An arginine in a surface loop of the target, thiol peroxidase from Gammaproteobacteria, meets a cluster of acidic side chains on the starting design, a helical minibinder of 82 residues. All structures here are modelled, and each reported effect rests on a structure prediction model's score for the interface, not on measurement.

Target sequence: MAVFTFNGNQYNTNGELPAIGTQTPKFVLTHSDLSNARLSDYAGKKVILNIFHTLDIPLCPDFEQKFHKAFEYRKDAIVLVITNDLPFAHRHLCCADVCDHVITLSMMKNRKFARDYGVLIEDGPLKGLMARSIVVVDEVGKVIFKQQVPDIVREPDYAEVLDALKD

Starting binder sequence: SNEVKELFEEGMELARKTLPKPDRIIASNRLRDGYLAAYGGKEYREEYLEDLKEGIEYFKKNLSQYPKMIKILEKMLKIAQN

Folding the sequences together gives this model.
């Protein structure tokens, strides 16, 4: 169980992010075209699981754009933007260039992903959403980096994420 | 069938235009619960309904300045329960 803040109040998740050095939990998530996506679809690449809570995902602020654009030409790594939003709503989340460099996935029909990753919010007004988090896995699905953002509406420390990818 | 979808779209538009970001996040969460209770898989339907009910009570207690949103959520709940 982990703690985060929203509007100056503390709330709880169902667990903690997967431990570094372990195999990340399997998942089935939904592409914007309603097809299924699995971690195994990205085997052979490092995968950044960029976990957001809801439709007001700030893919457009300067450092969000800068982070995602850094993957524009990388062939060794990919970003999965994961939200509670309906797949149809993802077009409203994208700025011009950003969605061309990332894959957007939805938890649409179930909360299993959020439970398995320990990010399911269990109390308060955001119950059922995900705590803002990043998990990076290596080319075989082993966790090499994790970060839960302490204030759900703030940005992750993207410099730390990029440092983790250097090796 | 269409009615919950129309309420969802109306509620999302209202939230986008009139609610500040923290309240908009709360509203969109509850609107999604209503949509998924009506159209989502049956496995999680009761969980979405309970979260929607709790969300409506939260709005009435803490966000009562948004009566139009409360009405939309209440209509969604009534339809999704049946």
């Amino acid at each position: 169980m982990a703690v985060f803040t929203f509007n100056g109040n503390q709330y709880n998740t169902n667990g903690e992010l997967p431990a570094i050095g372990t195999q990340t939990p399997k998942f089935v998530l939904t592409h914007s075209d309603l097809s299924n996506a699995r971690l195994s679809d990205y085997a052979g690449k490092k995968v950044i699981l960029n976990i957001f809570h809801t439709l007001d995902i700030p893919l457009c602020p300067d450092f969000e754009q800068k982070f995602h654009k850094a993957f524009e030409y990388r062939k060794d790594a990919i970003v999965l933007v994961i939200t509670n939003d309906l797949p149809f709503a993802h077009r409203h989340l994208c700025c011009a260039d950003v969605c061309d460099h990332v894959i957007t996935l939805s938890m649409m029909k179930n909360r299993k992903f959020a439970r398995d990753y320990g990010v399911l919010i269990e109390d308060g007004p955001l119950k059922g959403l995900m705590a803002r988090s990043i998990v990076v896995v290596d080319e075989v699905g082993k966790v090499i980096f994790k970060q839960q953002v302490p204030d759900i509406v703030r940005e992750p420390d993207y410099a730390e994420v990029l440092d983790a990818l250097k090796d | 069938s269409n009615e919950v979808k129309e309420l969802f779209e109306e509620g999302m538009e209202l939230a986008r235009k009139t609610l500040p970001k923290p309240d908009r996040i709360i509203a969109s969460n509850r609107l999604r619960d209503g949509y998924l209770a009506a159209y989502g898989g049956k496995e999680y339907r009761e969980e979405y309904l309970e979260d929607l009910k709790e969300g409506i009570e939260y709005f009435k207690k803490n966000l009562s300045q948004y009566p139009k949103m409360i009405k939309i959520l209440e209509k969604m709940l009534k339809i999704a329960q049946n």

That arginine, target Arg111, pairs with binder Asp33, Glu47 and Asp51. The binder's second helix supplies much of the remaining interface. Every edit is in the binder, and each mutant is compared with the parent, the best design so far.

The first mutant, p.Ile26Gly, removes a helix 2 side chain that packs against target Phe6 and Pro125. It is predicted to diminish binding sharply. Glycine only grazes target Pro125 and Leu126, so the likely cost is lost hydrophobic packing, perhaps with a less stable helix.

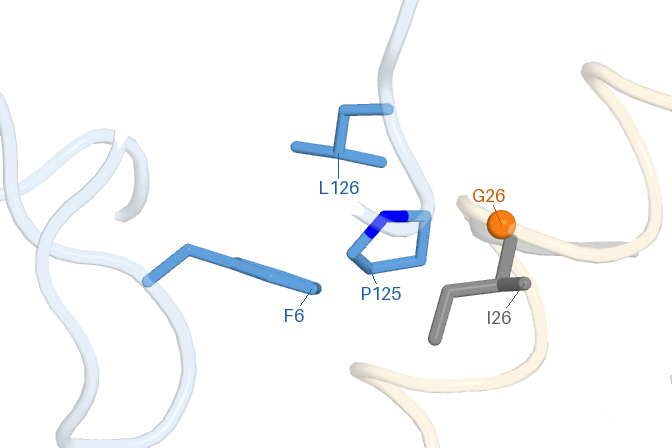
Close-up of p.Ile26Gly with target Phe6, Pro125 and Leu126, showing the old side chain in gray, the new residue in orange and the target's residues in blue. Only one of the repeated predictions is pictured each time, with dashes for its possible hydrogen bonds; the text counts only contacts that most of the models share.

In p.Lys21Glu + p.Arg24Gln + p.Ile26Glu + p.Glu54Arg, the same isoleucine changes along with Lys21, which has no steady contact, and Arg24 and Glu54, which form salt bridges with target Asp56 and Lys127, respectively. The predicted effect is strongly negative. The model cannot place this binder with confidence. A carboxylate on a nonpolar patch and an arginine facing a lysine are both plausible liabilities, but their effects cannot be separated.

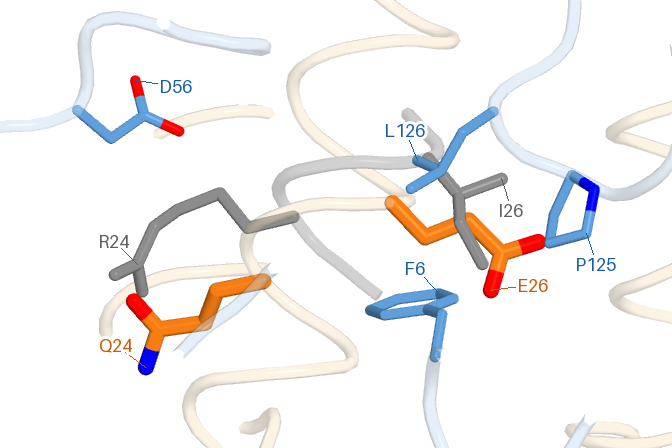
Close-up of p.Ile26Glu and p.Arg24Gln with target Phe6, Asp56, Pro125 and Leu126.

With p.Ile26Tyr, an aromatic ring replaces the branched side chain lying against target Phe6 and Pro125. Predicted affinity is much lower, and no reliable binding arrangement emerges. Tyrosine may be too bulky for a space that glycine leaves unfilled.

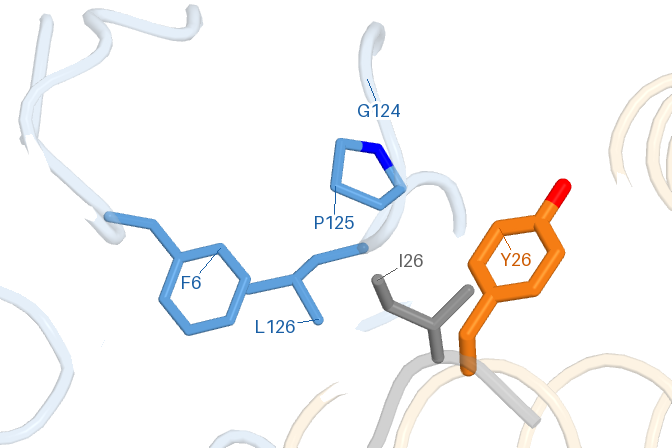
Close-up of p.Ile26Tyr with target Phe6, Gly124, Pro125 and Leu126.

The mutant p.Phe8Leu + p.Ser28Asn + p.Leu36Ala + p.Glu54Asp alters Phe8 and Leu36, both resting on target Leu86, Ser28, which brushes target Thr54, and Glu54, the partner of target Lys127. It is inferior by the score. Binder Asn28 hydrogen-bonds to target Asp56 and binder Asp54 keeps the salt bridge, but binder Leu8 and Ala36 largely withdraw from target Leu86. Binder Asp51 also loses its bridge to target Lys127. Thinner hydrophobic cover is one likely contributor.

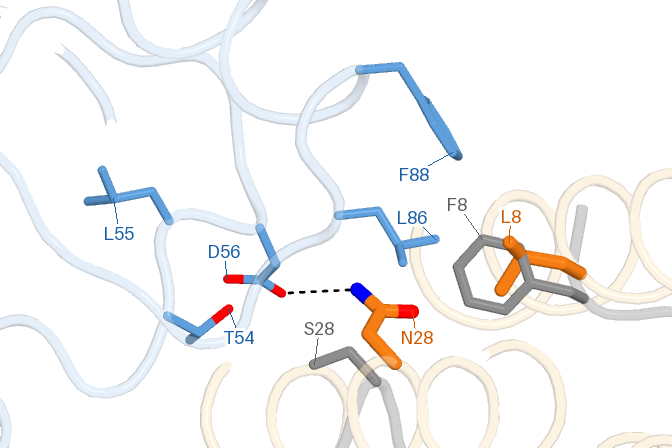
Close-up of p.Phe8Leu and p.Ser28Asn with target Thr54, Leu55, Asp56, Leu86 and Phe88.

In p.Phe8Met + p.Asn29Phe + p.Arg32Glu + p.Glu54Phe, Phe8 and Glu54 change alongside two polar helix 2 residues. Asn29 hydrogen-bonds to the backbone of target Pro125 and Lys127, while Arg32 bonds to the backbone of target Asn84 and pairs with target Asp85. The combination is expected to hurt badly. Binder Met8 reaches target Leu86 and Phe88, but the new phenylalanines offer only packing in place of polar bonds, and binder Glu32 sits near the like-charged target Asp85. Lost bonds and repulsion probably outweigh the added packing.

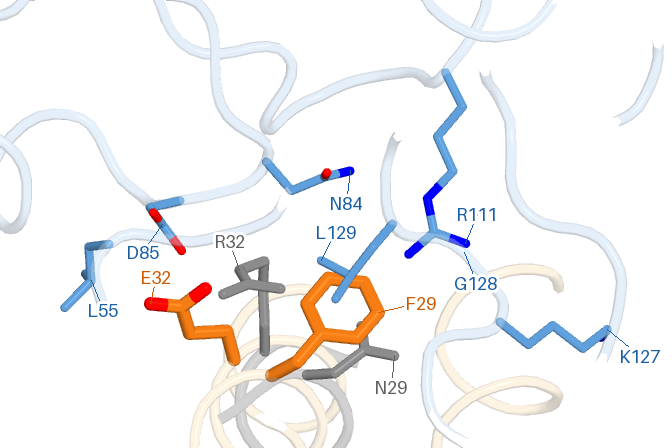
Close-up of p.Asn29Phe and p.Arg32Glu with target Leu55, Asn84, Asp85, Arg111, Lys127, Gly128 and Leu129.

The single edit p.Arg24Leu replaces the helix 2 arginine that forms a salt bridge with target Asp56. It is predicted to boost binding, and this mutant becomes the parent. Leucine packs against the same aspartate. The contacts do not explain the gain, though a flexible ion pair may contribute little once the cost of shedding water is paid.

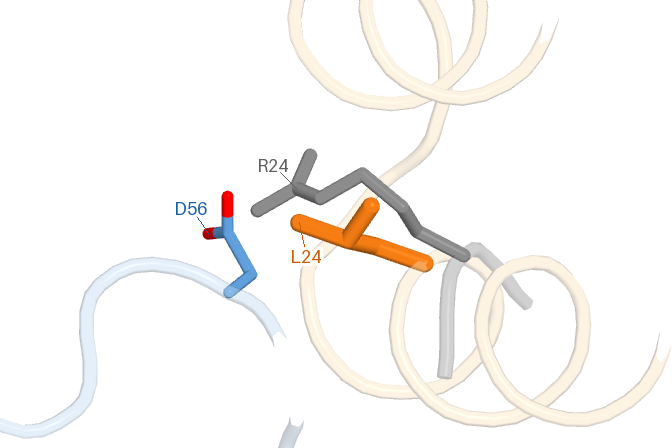
Close-up of p.Arg24Leu with target Asp56.

On this parent, p.Lys5Leu + p.Arg30Gly + p.Tyr44Ile + p.Tyr48Arg changes Lys5, which lies on target Phe88, Arg30, bonded to the backbone of target Lys127, and the loop residue Tyr44, against target Asn110. Tyr48, in helix 3, packs on target Lys109 and Arg111 and bonds to the former's backbone. Predicted affinity is lower. Binder Leu5 and Gly30 make little or no contact, binder Ile44 shifts to target Lys109, and binder Arg48 brings positive charge beside target Arg111. Either lost contact or repulsion could be responsible.

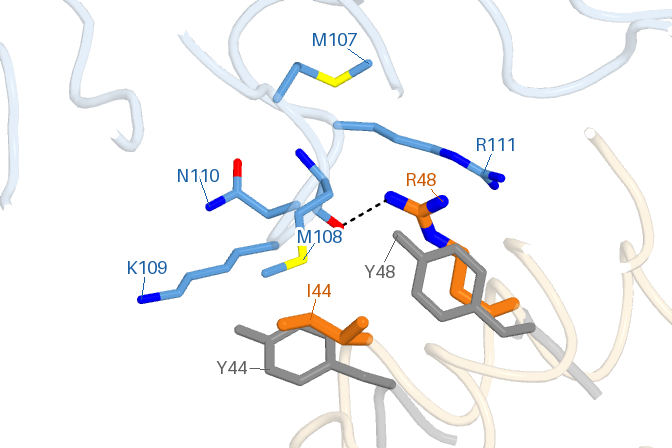
Close-up of p.Tyr48Arg and p.Tyr44Ile with target Met107, Met108, Lys109, Asn110 and Arg111.

The edits p.Phe8Tyr + p.Ser28His + p.Arg30Trp + p.Arg32His affect Phe8 on target Leu86, Ser28, now without a steady partner, Arg30 at the backbone of target Lys127, and Arg32, here against target Asn84 and Leu86 and near target Arg111. The predicted effect is negative. Yet binder Tyr8 adds target Phe88, binder His28 meets target Leu55 and Asp56, and binder His32 hydrogen-bonds to target Asn84. Binder Trp30 trades a backbone bond for packing on target Pro125, which may cost something, but the contacts give no clear explanation.

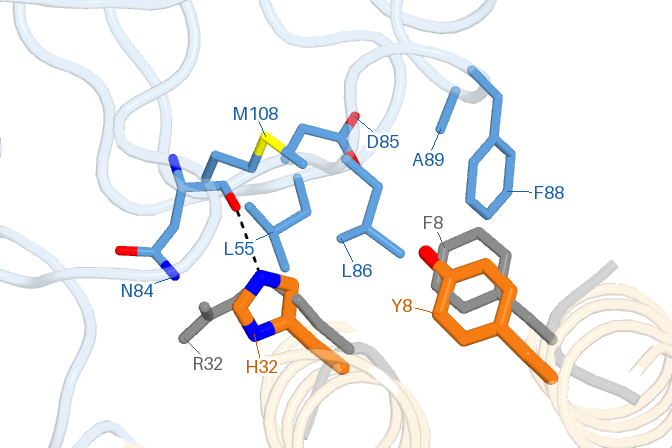
Close-up of p.Arg32His and p.Phe8Tyr with target Leu55, Asn84, Asp85, Leu86, Phe88, Ala89 and Met108.

Made alone, p.Tyr48Arg replaces the ring that lies against target Lys109 and Arg111. It is expected to hurt. The packing and the backbone bond disappear, and the new arginine sits close to target Arg111, suggesting that this basic loop suits a neutral ring better than another cation.

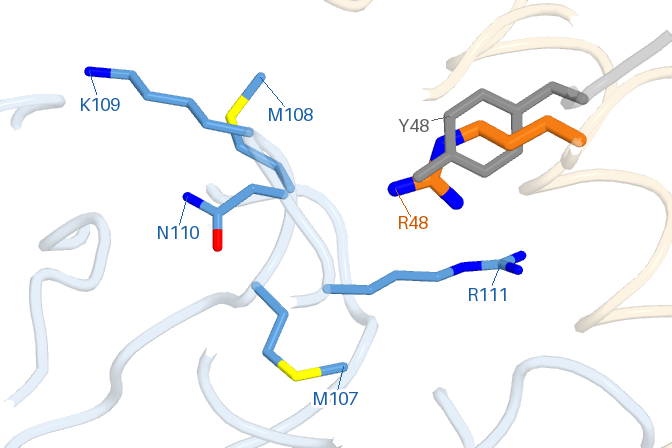
Close-up of p.Tyr48Arg with target Met107, Met108, Lys109, Asn110 and Arg111.

The mutant p.Phe8Tyr + p.Pro22Asn + p.Ser28Asn + p.Tyr44Ile revisits Phe8 on target Leu86, the unpartnered Ser28, and Tyr44 on target Asn110, and also changes Pro22, which rests on target Phe6 and Asn7. It is superior by the score and becomes the parent, retaining p.Arg24Leu. Binder Tyr8 spans target Leu86 and Phe88, binder Asn22 adds a hydrogen bond to target Asn7, and binder Asn28 bonds to target Thr54 and Asp85. Binder Ile44 stays on target Asn110, and binder Leu24 reaches target Pro58. Adding bonds while preserving packing probably helps, but no edit is isolated, and all except p.Pro22Asn have also appeared in inferior mutants.

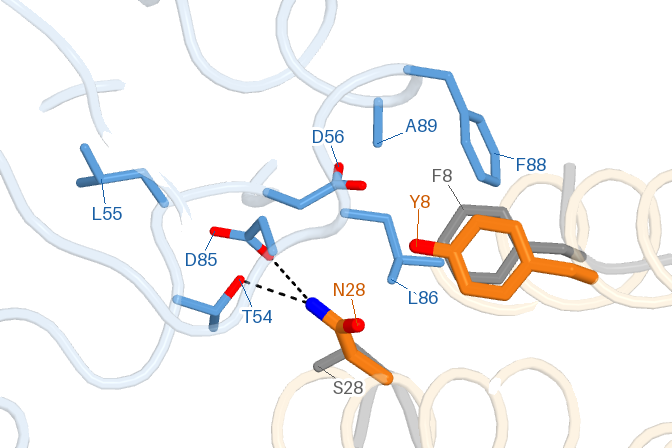
Close-up of p.Phe8Tyr and p.Ser28Asn with target Thr54, Leu55, Asp56, Asp85, Leu86, Phe88 and Ala89.

In the new parent, p.Tyr48Arg replaces a tyrosine that packs on target Arg111. The edit is again predicted to diminish binding. Arginine keeps that contact but puts like charges together, and the binder's first helix loses its packing on target Phe88. A similar result in both backgrounds supports repulsion as a cause.

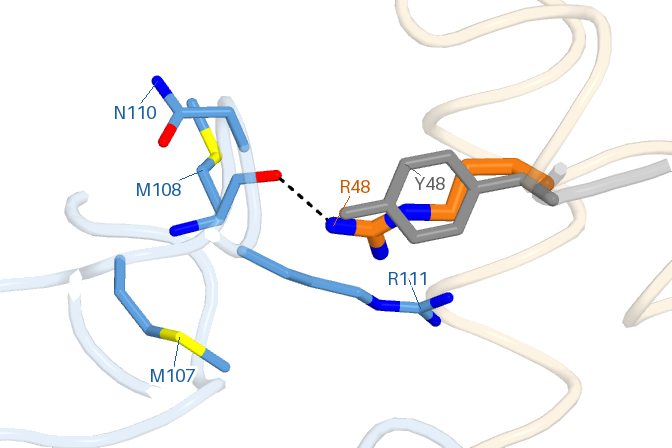
Close-up of p.Tyr48Arg with target Met107, Met108, Asn110 and Arg111.

The edit p.Ile26Leu puts an isomer in place of the isoleucine on target Phe6 and Pro125. Predicted affinity is lower. Leucine keeps both contacts and adds target Leu126, but binder Leu24 leaves target Pro58, binder Ile25 leaves target Leu126, and binder Arg32 loses its backbone bond to target Asn84. Different branching may shift the helix, which would mean that shape matters here as well as size and hydrophobicity.

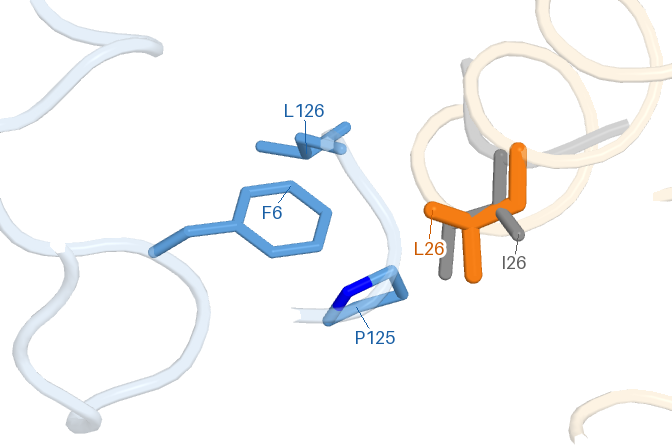
Close-up of p.Ile26Leu with target Phe6, Pro125 and Leu126.

In p.Met12Tyr + p.Asn28Gln + p.Gly40Trp + p.Tyr58Ile, the outgoing residues are Met12 on target Asp56, Asn28 bonded to target Thr54 and Asp85, Gly40 with no steady contact, and Tyr58 on target Pro125. The mutant is far inferior by the score. Binder Tyr12 bonds to target Asp56 and binder Trp40 packs on target Met108 and Lys109, but the longer Gln28 loses the hydrogen bonds and binder Ile58 loses contact. Added bulk apparently fails to make up for these losses.

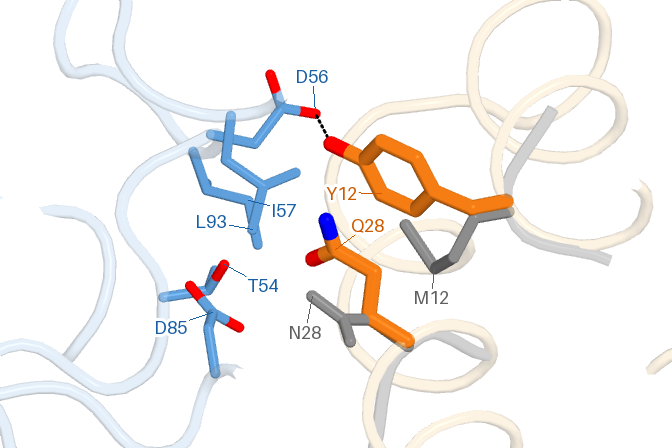
Close-up of p.Asn28Gln and p.Met12Tyr with target Thr54, Asp56, Ile57, Asp85 and Leu93.

The mutant p.Lys21Arg + p.Arg30Lys + p.Glu47Asn + p.Asp51Tyr changes Lys21, which skims target Val153, Arg30, now bonded to the backbone of target Pro125, and two helix 3 acids. Glu47 pairs with target Arg111 and Arg115, and Asp51 with target Arg111 and Lys127. The predicted effect is strongly negative. Binder Arg21 and Lys30 touch only lightly, binder Asn47 disengages, and binder Tyr51 packs without forming salt bridges. Removing negative charge from opposite this basic patch is the likeliest cause, though it is not tested alone.

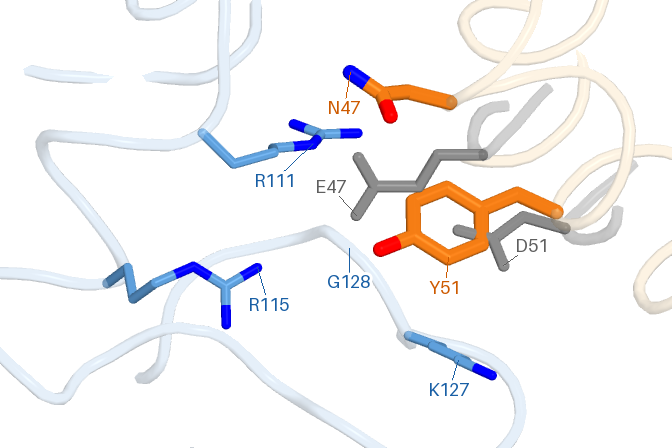
Close-up of p.Asp51Tyr and p.Glu47Asn with target Arg111, Arg115, Lys127 and Gly128.

With p.Lys21Ala, the helix 2 lysine that skims target Val153 is shortened. Predicted affinity is essentially unchanged, and the parent is kept. Alanine only brushes target Pro58, consistent with a peripheral position.

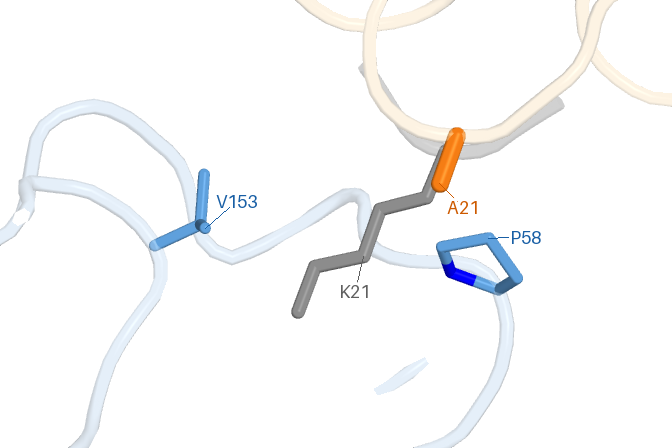
Close-up of p.Lys21Ala with target Pro58 and Val153.

The best design overall carries p.Phe8Tyr + p.Pro22Asn + p.Arg24Leu + p.Ser28Asn + p.Tyr44Ile. It is far superior to the starting design by the score, and its interface is modelled with confidence.

Final binder sequence: SNEVKELYEEGMELARKTLPKNDLIIANNRLRDGYLAAYGGKEIREEYLEDLKEGIEYFKKNLSQYPKMIKILEKMLKIAQN

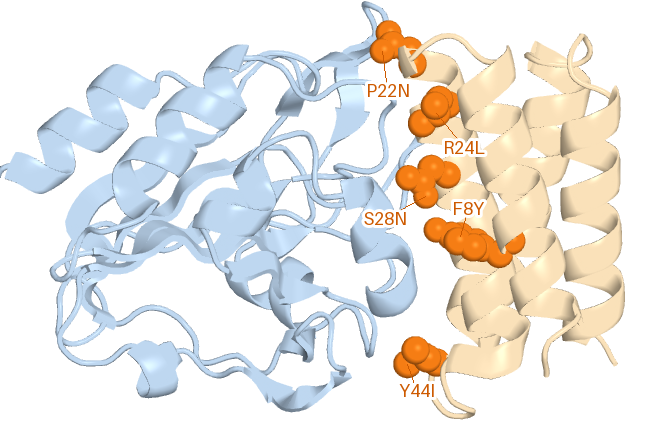
The whole final complex, with the target in pale blue, the binder in pale orange and side chains that differ from the start as orange spheres.

Single edits give the firmest guidance. The predictions favor isoleucine at binder position 26, against target Phe6 and Pro125, over leucine and especially glycine or tyrosine. They prefer leucine to arginine at binder position 24, near target Asp56 and Pro58, and tyrosine to arginine at binder position 48, beside target Arg111. Binder position 21 accepts lysine or alanine.

Combined edits suggest the rest. The predictions favor acids at binder positions 47, 51 and 54, facing target Arg111, Arg115 and Lys127, and an aromatic ring at binder position 8 with Leu36 to cover target Leu86. They also favor hydrogen bonding from binder Asn22, Asn28, Asn29, Arg30 and Arg32 to the target's loops. What they disfavor is placing like charges together, shrinking the hydrophobic contacts, and trading well-placed polar bonds for bulk.